# Reading a minibinder interface on a heavy-metal-associated domain

How can a small protein grip a surface that is partly greasy and partly charged? This site, on a heavy-metal-associated domain-containing protein from Undibacterium, places leucine and isoleucine beside acidic side chains and backbone polar groups. Covering the nonpolar parts is generally favorable, but polar groups cut off from water need new partners.

Target sequence: MQTEIIKVAGIKDQADAEIIQQSLRALPGVAEVRVTSASGRATVRYQEELASSVQLRASLIQLGFEVDAAAGKSHSGCCGACGG

Starting 94-residue binder: SELAEARRIRAQLPPSALLFADLMINVLRNLIENPERMSEQEVASNESILNKLVERAERVLPSPATLRLIRRIARLARRNTRRARRIARAHHHQ

This is the structural model for those sequences.
């Protein structure tokens, strides 16, 4: 069993939190899901042989939530030139 | 029968829409199978979830044909929220 904390942007109300909870619990190997809307976090306990951090995040992205990086969501758009 | 129709619609959806459809079908199932056990607050919660799912599907799914099917499932569920609320109100009269 592994525990993952996913930072989720855009949780506005309890309906969003319930949608996140239900979608993650539908994945094979997910045992427990707790969503804290005030802090924008989903805590997930899962069997790492059946599910992965990437799969958990992909399910939320499919629903249109923004999540913290397992895949480096912000890429090359940040200019490395000393524009400051 | 409404569940069967919703599942038949789900079978026509692309993979990107299946999660939305499954969550909506769960809402429909809750409203059909246990209408007398639901409070007005529980019906309102299911309705809020349904409305949020539609909003998110409209932002995420690009195909109008897919959205039409998603909206058909949502309409089945929404019809049942109205019925469930009426039953919950009747119990409140007691």
């Amino acid at each position: 069993m592994q525990t993952e904390i996913i930072k989720v942007a855009g949780i506005k109300d309890q309906a969003d939190a319930e949608i996140i909870q239900q979608s993650l619990r539908a994945l094979p190997g997910v045992a427990e899901v707790r969503v804290t809307s005030a802090s924008g976090r989903a805590t997930v306990r899962y069997q790492e042989e059946l599910a992965s951090s990437v799969q958990l995040r992909a399910s939320l992205i499919q629903l249109g939530f923004e999540v913290d990086a397992a895949a480096g969501k912000s890429h090359s758009g940040c200019c490395g030139a000393c524009g400051g | 029968s409404e569940l069967a129709e919703a599942r038949r619609i789900r079978a026509q959806l692309p993979p990107s829409a299946l999660l939305f459809a499954d969550l909506m079908i769960n809402v429909l199932r809750n409203l059909i199978e246990n209408p007398e056990r639901m409070s007005e607050q529980e019906v309102a919660s299911n309705e809020s979830i349904l409305n949020k799912l539609v909003e998110r599907a409209e932002r995420v799914l690009p195909s109008p044909a897919t959205l039409r099917l998603i909206r058909r499932i949502a309409r089945l569920a929404r019809r049942n929220t109205r019925r469930a609320r009426r039953i919950a109100r009747a119990h409140h009269h007691q």

All structures and binding effects described here are computed, and none has been measured. Each step makes substitutions in the template, the best design so far, and is compared with it. Substitutions always belong to the binder, and the residues they touch belong to the target.

## Step 1: Leu19Trp + Lys52Asp + Arg56Leu

Leu19, in binder helix 2, packs against target Ser23, Ser59 and Leu63. In helix 3, Lys52 forms salt bridges with target Asp13 and Asp16, while Arg56 pairs with Asp16 and hydrogen-bonds to the Leu63 and Gly64 backbone. What follows from replacing all three?

Result: The variant ranks far lower, with no reliable pose. Removing both positive charges and adding a negative one near the target's aspartates is a likely cause.

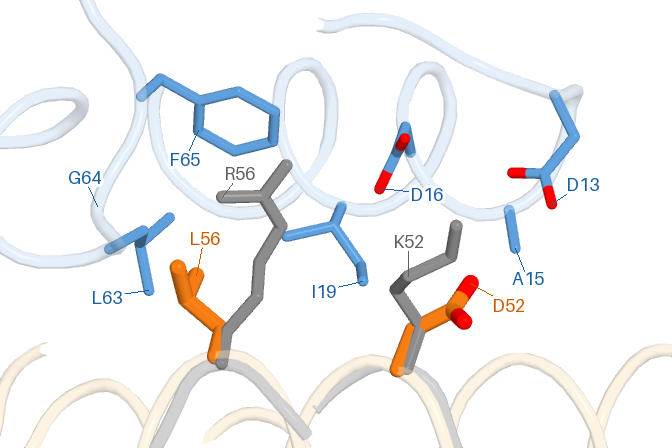
Lys52Asp and Arg56Leu, overlaid on the template's pose near target Asp13 and Asp16, with old side chains gray, new ones orange and target residues blue. In every panel, a dashed line is a polar contact in that particular model; the text follows the consensus of the predictions, so the two can differ.

## Step 2: Phe20Tyr + Arg56Ala

Phe20, in helix 2, rests on target Leu63. Arg56, besides its polar bonds, lies against target Phe65. How do an added hydroxyl and a shortened side chain fare?

Result: The pair is predicted to impair binding severely. Tyr20 and binder Ser16 gain hydrogen bonds with target Gln62, but Ala56 only grazes Leu63. The gains probably cannot repay the loss of arginine's network.

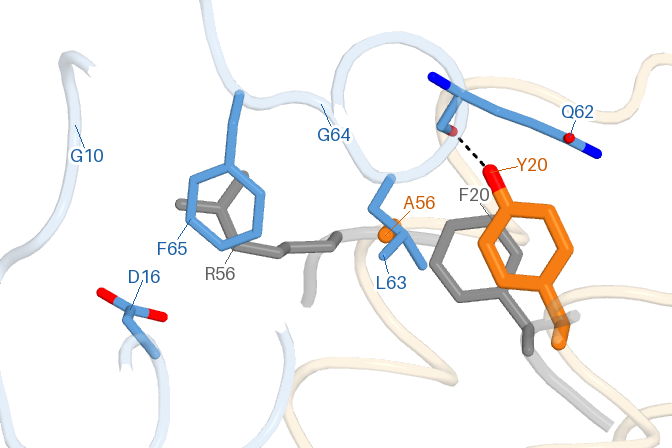
Arg56Ala and Phe20Tyr beside target Asp16, Gln62, Leu63 and Phe65.

## Step 3: Ser45Pro + Ile49Met + Val60Trp

Along helix 3, Ser45 has no lasting contact, Ile49 covers target Ala15, Glu18 and Ile19, and Val60 skims target residues 62 to 64. What does reshaping this face do?

Result: The calculation strongly disfavors it. Met49 trades Ala15 for Gln22, Trp60 meets Gly64, and Pro45 hardly reaches Glu18. Proline lacks a backbone NH and may disturb the helix, though its share of the loss is unknown.

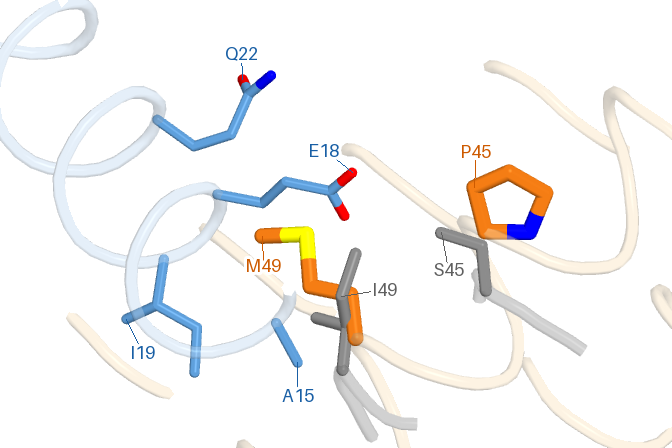
Ile49Met and Ser45Pro near target Ala15, Glu18, Ile19 and Gln22.

## Step 4: Phe20Thr + Ile49Lys + Arg56Lys

Phe20 and Ile49 cover target Leu63 and Ile19 respectively, and Arg56 pairs with target Asp16. How does a more polar set that retains the charge at 56 compare?

Result: It underperforms in silico. Lys49 keeps its packing and bonds to target Gln22, but Thr20 scarcely touches the target. Lys56 packs without the salt bridge or backbone bonds, suggesting that arginine's branched guanidinium group offers more than charge.

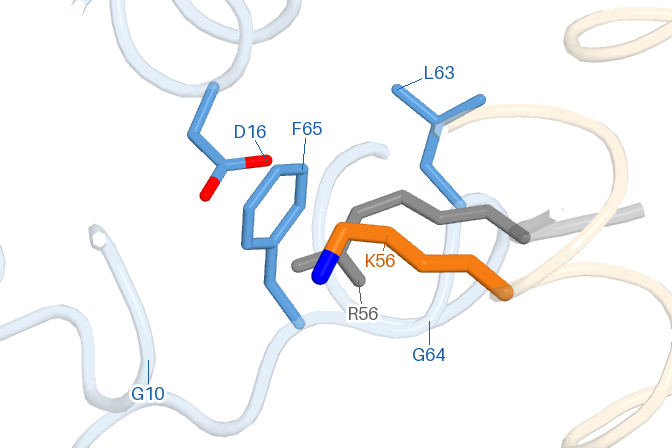
Arg56Lys beside target Asp16, Leu63, Gly64 and Phe65.

## Step 5: Leu19Phe + Phe20Met + Leu53Tyr

Leu19 and Phe20 share target Leu63, while Leu53, in helix 3, sits on target Ile19. What happens when the aromatic rings are redistributed?

Result: The predicted effect is strongly negative. Phe19 reaches target Leu27 and Gln62, Met20 stays on Leu63, and Tyr53 bonds to Ser23. However, binder Leu23 loses Gln22 and Leu63, and Lys52 loses its bridge to Asp13. The added bulk may displace neighboring contacts.

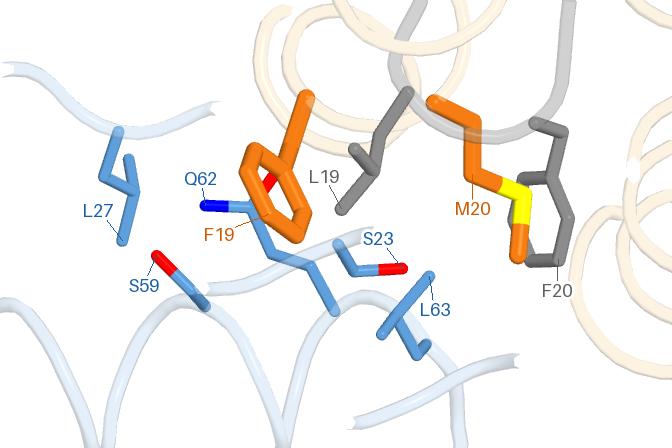
Leu19Phe and Phe20Met near target Ser23, Leu27, Gln62 and Leu63.

## Step 6: Ile49Val + Lys52Gln + Arg56Tyr

Ile49 and Lys52 both lie against target Ala15 and Ile19, and Lys52 and Arg56 both pair with target Asp16. How do uncharged replacements compare?

Result: They rank far lower, and no convincing complex emerges. Glutamine and tyrosine can donate hydrogen bonds but cannot form salt bridges, which may leave the target's acidic patch poorly matched.

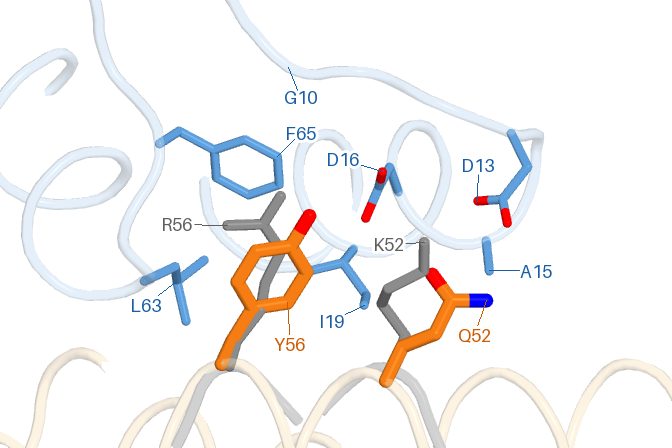
Arg56Tyr and Lys52Gln, overlaid on the template's pose near target Asp13, Asp16 and Phe65.

## Step 7: Ser45Met + Val60Arg + Arg71Tyr

Neither Ser45 nor Arg71, in helix 4, contacts the target consistently, and Val60 only brushes it around Leu63. What comes of changing these outlying positions?

Result: The combination is predicted to improve binding and becomes the template. Met45 packs on target Gln14, Ala15 and Glu18. Arg60 bonds to the Ile61 backbone and lies along Leu63 and Gly64, while Tyr71 makes no stable contact. Longer side chains plausibly extend the interface at both ends, although no substitution is tested alone.

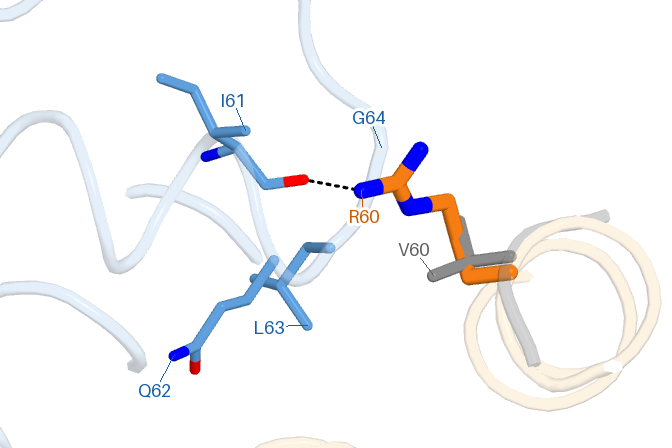
Val60Arg beside target Ile61, Gln62, Leu63 and Gly64.

## Step 8: Phe20Leu + Met45Ser + Arg60Tyr

Phe20 touches target Leu63, Met45 covers the area around target Ala15, and Arg60 bonds to the target Ile61 backbone. How does this set, with serine restored at 45, perform?

Result: It underperforms by a wide margin in silico. Leu20 retains Leu63, but Ser45 loses contact. Tyr60 bonds to the target Gly64 backbone, while Arg56 loses its own bond there. Reduced packing and competition for that backbone may both contribute.

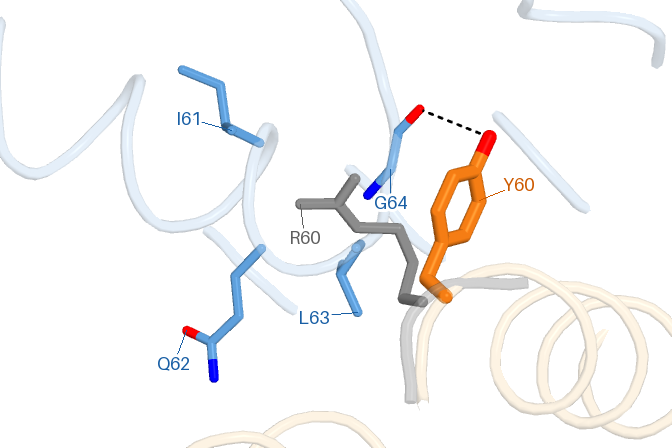
Arg60Tyr beside target Ile61, Leu63 and Gly64.

## Step 9: Leu23Met + Ile49Trp + Arg60Ile

Leu23, in helix 2, packs against target Gln22, Ser23 and Leu63. Ile49 sits on target Ile19, and Arg60 bonds to target Ile61. What do three nonpolar replacements bring?

Result: The calculation heavily disfavors them and finds no dependable pose. Tryptophan may be too large for the space at 49, and isoleucine cannot supply arginine's side-chain hydrogen bond.

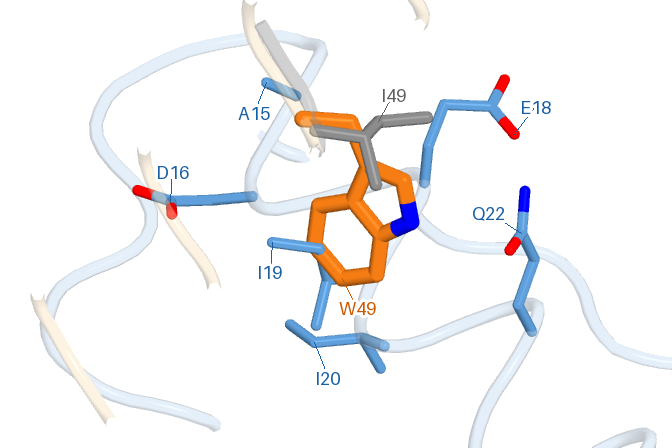
Ile49Trp, overlaid on the template's pose near target Ala15, Glu18, Ile19 and Gln22.

## Step 10: Met45Ala + Lys52Phe + Arg60Met

Met45 and Arg60 touch opposite ends of the site, and between them Lys52 bridges target Asp13 and Asp16. What is the effect of making all three nonpolar?

Result: A large loss of binding is predicted, and the binder's placement is uncertain. Phenylalanine could mimic the packing of lysine's hydrocarbon stem, but would probably leave the aspartates covered without a partner.

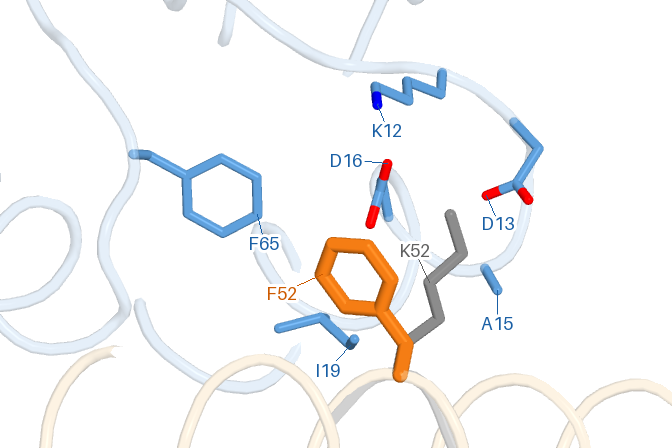
Lys52Phe, overlaid on the template's pose near target Asp13, Asp16 and Ile19.

## Step 11: Leu19His + Phe20Ile

Both old residues touch target Leu63, and Leu19 also meets target Ser23 and Ser59. How does a polar ring fare beside those serines?

Result: The variant ranks lower. His19 bonds to both serines and Ile20 keeps Leu63, but Arg56 loses its bond to target Gly64. The new hydrogen bonds may merely replace ones the serines already make with water.

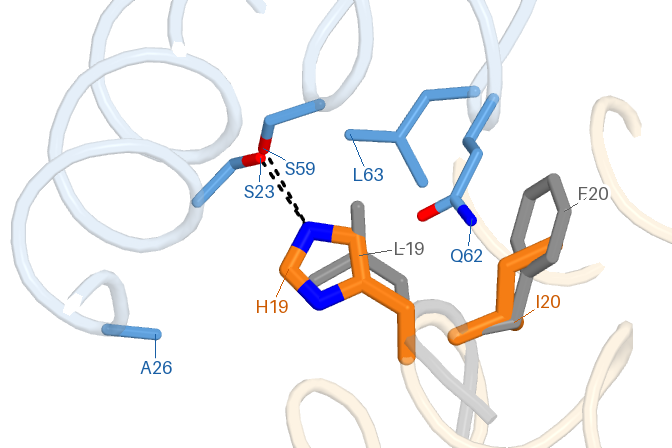
Leu19His and Phe20Ile near target Ser23, Ser59 and Leu63.

## Step 12: Leu19Met + Leu23Glu + Leu53Ile

These leucines cover target Ser23, Leu63 and Ile19. What happens when two change shape and one becomes acidic?

Result: The predicted effect is large and negative. Met19 loses target Ser23, while Ile53 keeps Ile19. Glu23 bonds to Ser23 but gives up Leu63, and binder Asn26 gains a bond to Gln22. Partly burying a carboxylate without a positive partner is likely costly.

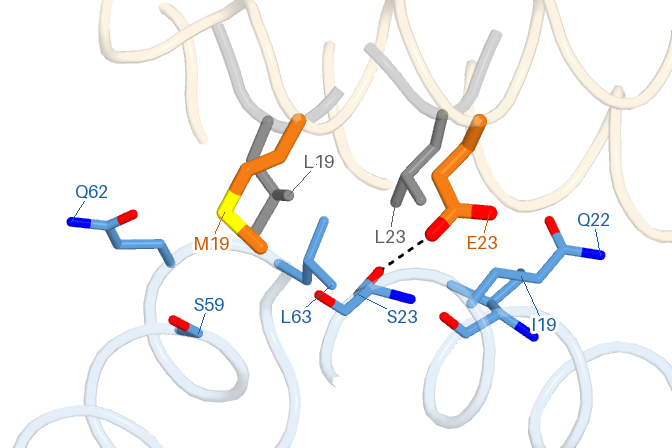
Leu19Met and Leu23Glu near target Gln22, Ser23, Ser59 and Leu63.

## Step 13: Leu53Val + Arg56Tyr + Arg60Asn

Leu53 covers target Ile19. Both arginines bond to the target's backbone, and Arg56 also pairs with its Asp16. How do neutral hydrogen-bond donors and a smaller residue at 53 compare?

Result: They are disfavored by the calculation. Tyr56 bonds to target Asp16, Asn60 bonds to the Leu63 backbone, and Val53 keeps Ile19. Binder Leu23 slips off Leu63. A neutral bond to aspartate is probably an incomplete substitute for the salt bridge.

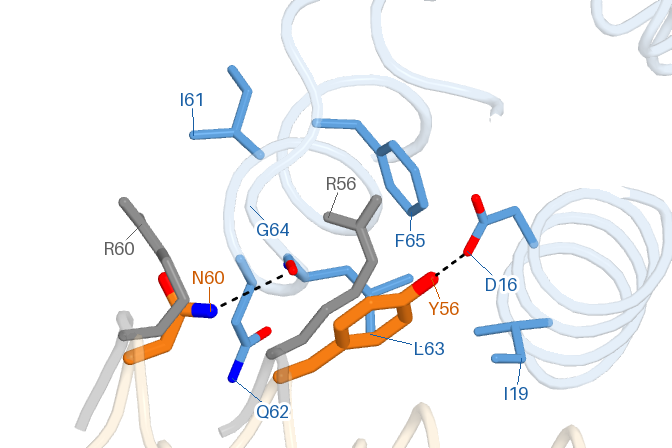
Arg56Tyr and Arg60Asn near target Asp16, Ile61, Leu63 and Phe65.

## Step 14: Leu19Lys + Ile49Leu + Arg60His

Leu19 packs between the target's serines, Ile49 spans target Ala15 to Ile19, and Arg60 bonds to target Ile61. What follows from this exchange?

Result: The set is predicted to impair binding. Lys19 bonds to target Ser59 and the Ser23 backbone, and His60 to the Gln62 backbone. Leu49 loses Ala15, and Met45 loses Ala15 and Glu18. Thinner packing at that end may outweigh the polar gains.

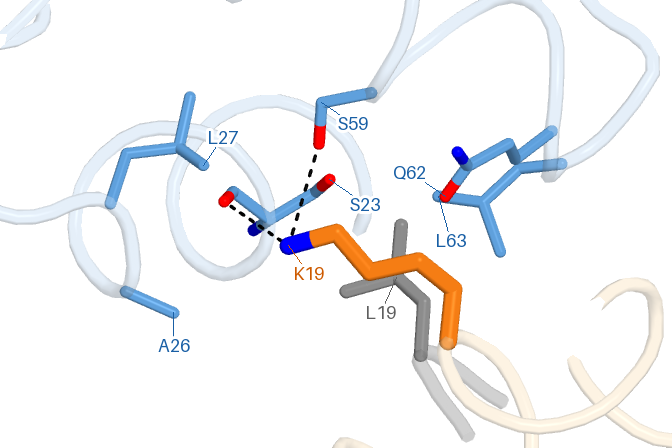
Leu19Lys near target Ser23, Ser59, Gln62 and Leu63.

## Step 15: Leu19Phe + Leu53Met

Leu19 touches target Ser23, Ser59 and Leu63, and Leu53 touches target Ile19. How much does shape matter when both positions stay hydrophobic?

Result: The pair ranks far lower. Met53 retains Ile19, but Phe19 now meets only Ser59 and Gln62. Its contacts differ from those in step 5, yet both variants fare poorly, suggesting that the ring fits less well than leucine. Position 53 changes both times, so this remains uncertain.

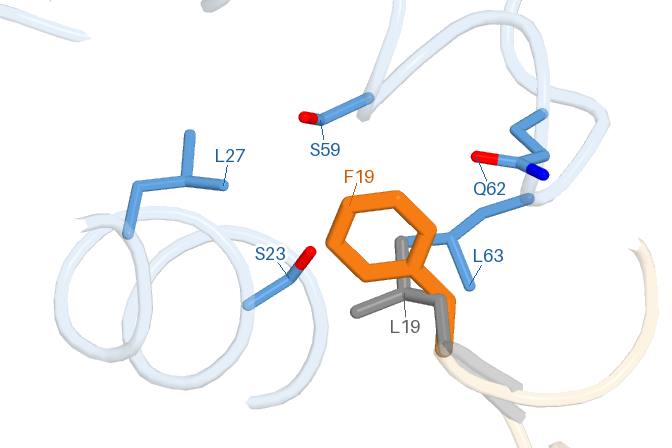
Leu19Phe near target Ser23, Ser59, Gln62 and Leu63.

## Step 16: Ser48Leu + Arg56Tyr

Ser48, in helix 3, barely reaches target Ala15, while Arg56 links target Asp16 with the backbone around Gly64. How does this pairing perform?

Result: It underperforms in silico. Leu48 still only brushes Ala15. Tyr56 bonds to Asp16 and packs on Ile19 and Phe65, but the backbone bonds vanish. Binder Leu19 loses Ser23 and, as in step 13, Leu23 loses Leu63, hinting that tyrosine shifts how the binder sits.

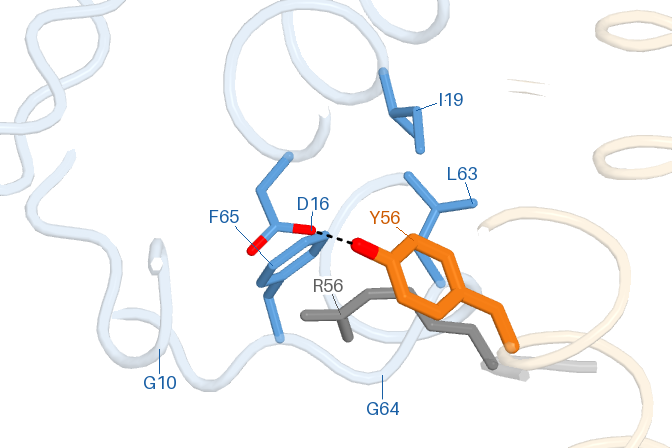
Arg56Tyr beside target Asp16, Ile19, Gly64 and Phe65.

## Step 17: Pro35Glu + Thr81Val

Pro35 lies in a binder loop and Thr81 in helix 4, and neither has a steady target contact. What effect do changes here have?

Result: The pair outperforms the template in silico and replaces it. Neither new residue engages the target. Elsewhere, binder Ser16 gains a backbone hydrogen bond with target Gln62, and Met45 loses Glu18. These contacts do not clearly explain the gain, which might come from the binder's own fold.

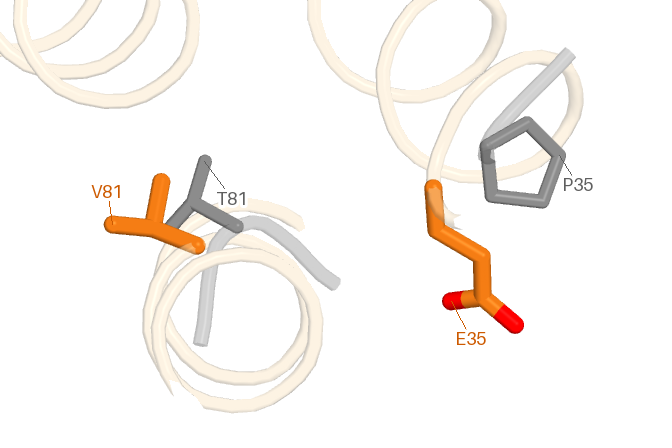
Pro35Glu and Thr81Val, with no target residue close enough to be drawn.

## Step 18: Phe20Leu + Leu53Ile + Arg56Phe

Phe20 rests on target Leu63, Leu53 on target Ile19, and Arg56 pairs with target Asp16. How does an entirely hydrophobic set compare?

Result: The calculation strongly disfavors it and gives no trustworthy pose. Leu20 and Ile53 each kept their contact in earlier variants, which casts suspicion on Phe56, whose ring cannot make arginine's polar bonds.

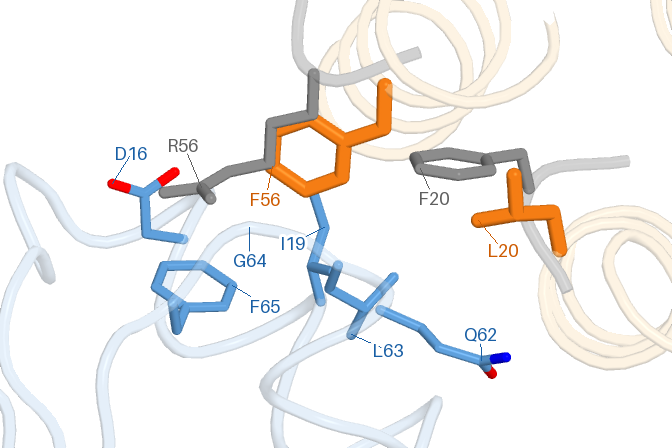
Arg56Phe and Phe20Leu near target Asp16, Leu63 and Phe65.

## What the predictions favor at this site

The best design, from step 17, carries Pro35Glu + Ser45Met + Val60Arg + Arg71Tyr + Thr81Val. It ranks far higher than the start, and its interface is predicted with confidence.

Final sequence: SELAEARRIRAQLPPSALLFADLMINVLRNLIENEERMSEQEVAMNESILNKLVERAERRLPSPATLRLIYRIARLARRNVRRARRIARAHHHQ

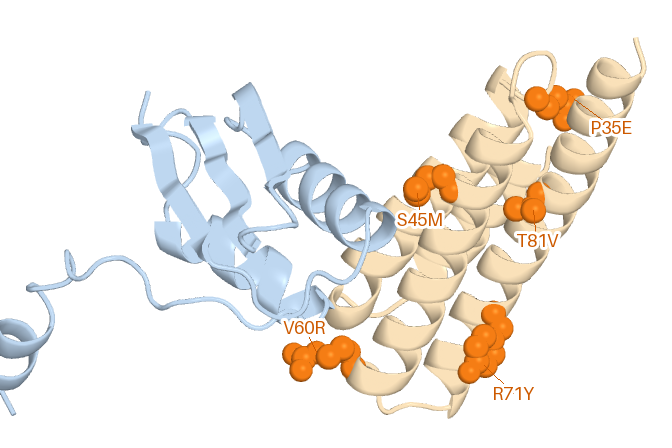
The final complex, with the target pale blue, the binder pale orange and side chains that differ from the start as orange spheres.

The predictions favor a hydrophobic center: binder Leu19, Phe20 and Leu23 around target Leu63, with Ile49 and Leu53 on target Ile19. Beside it, they favor long, positive side chains. Lys52 pairs with target Asp13 and Asp16, and Arg56 ties Asp16 to the Leu63 and Gly64 backbone. At the edges, the preferred design has a long nonpolar Met45 on target Gln14 and Ala15, and a long hydrogen-bond donor, Arg60, reaching the Ile61 backbone.

Because substitutions come in groups, these preferences are inferences. The calculations argue against removing the charge at 52, replacing Arg56 even with lysine, adding bulky rings at 19, 49 or 53, and trading central hydrophobic packing for extra hydrogen bonds.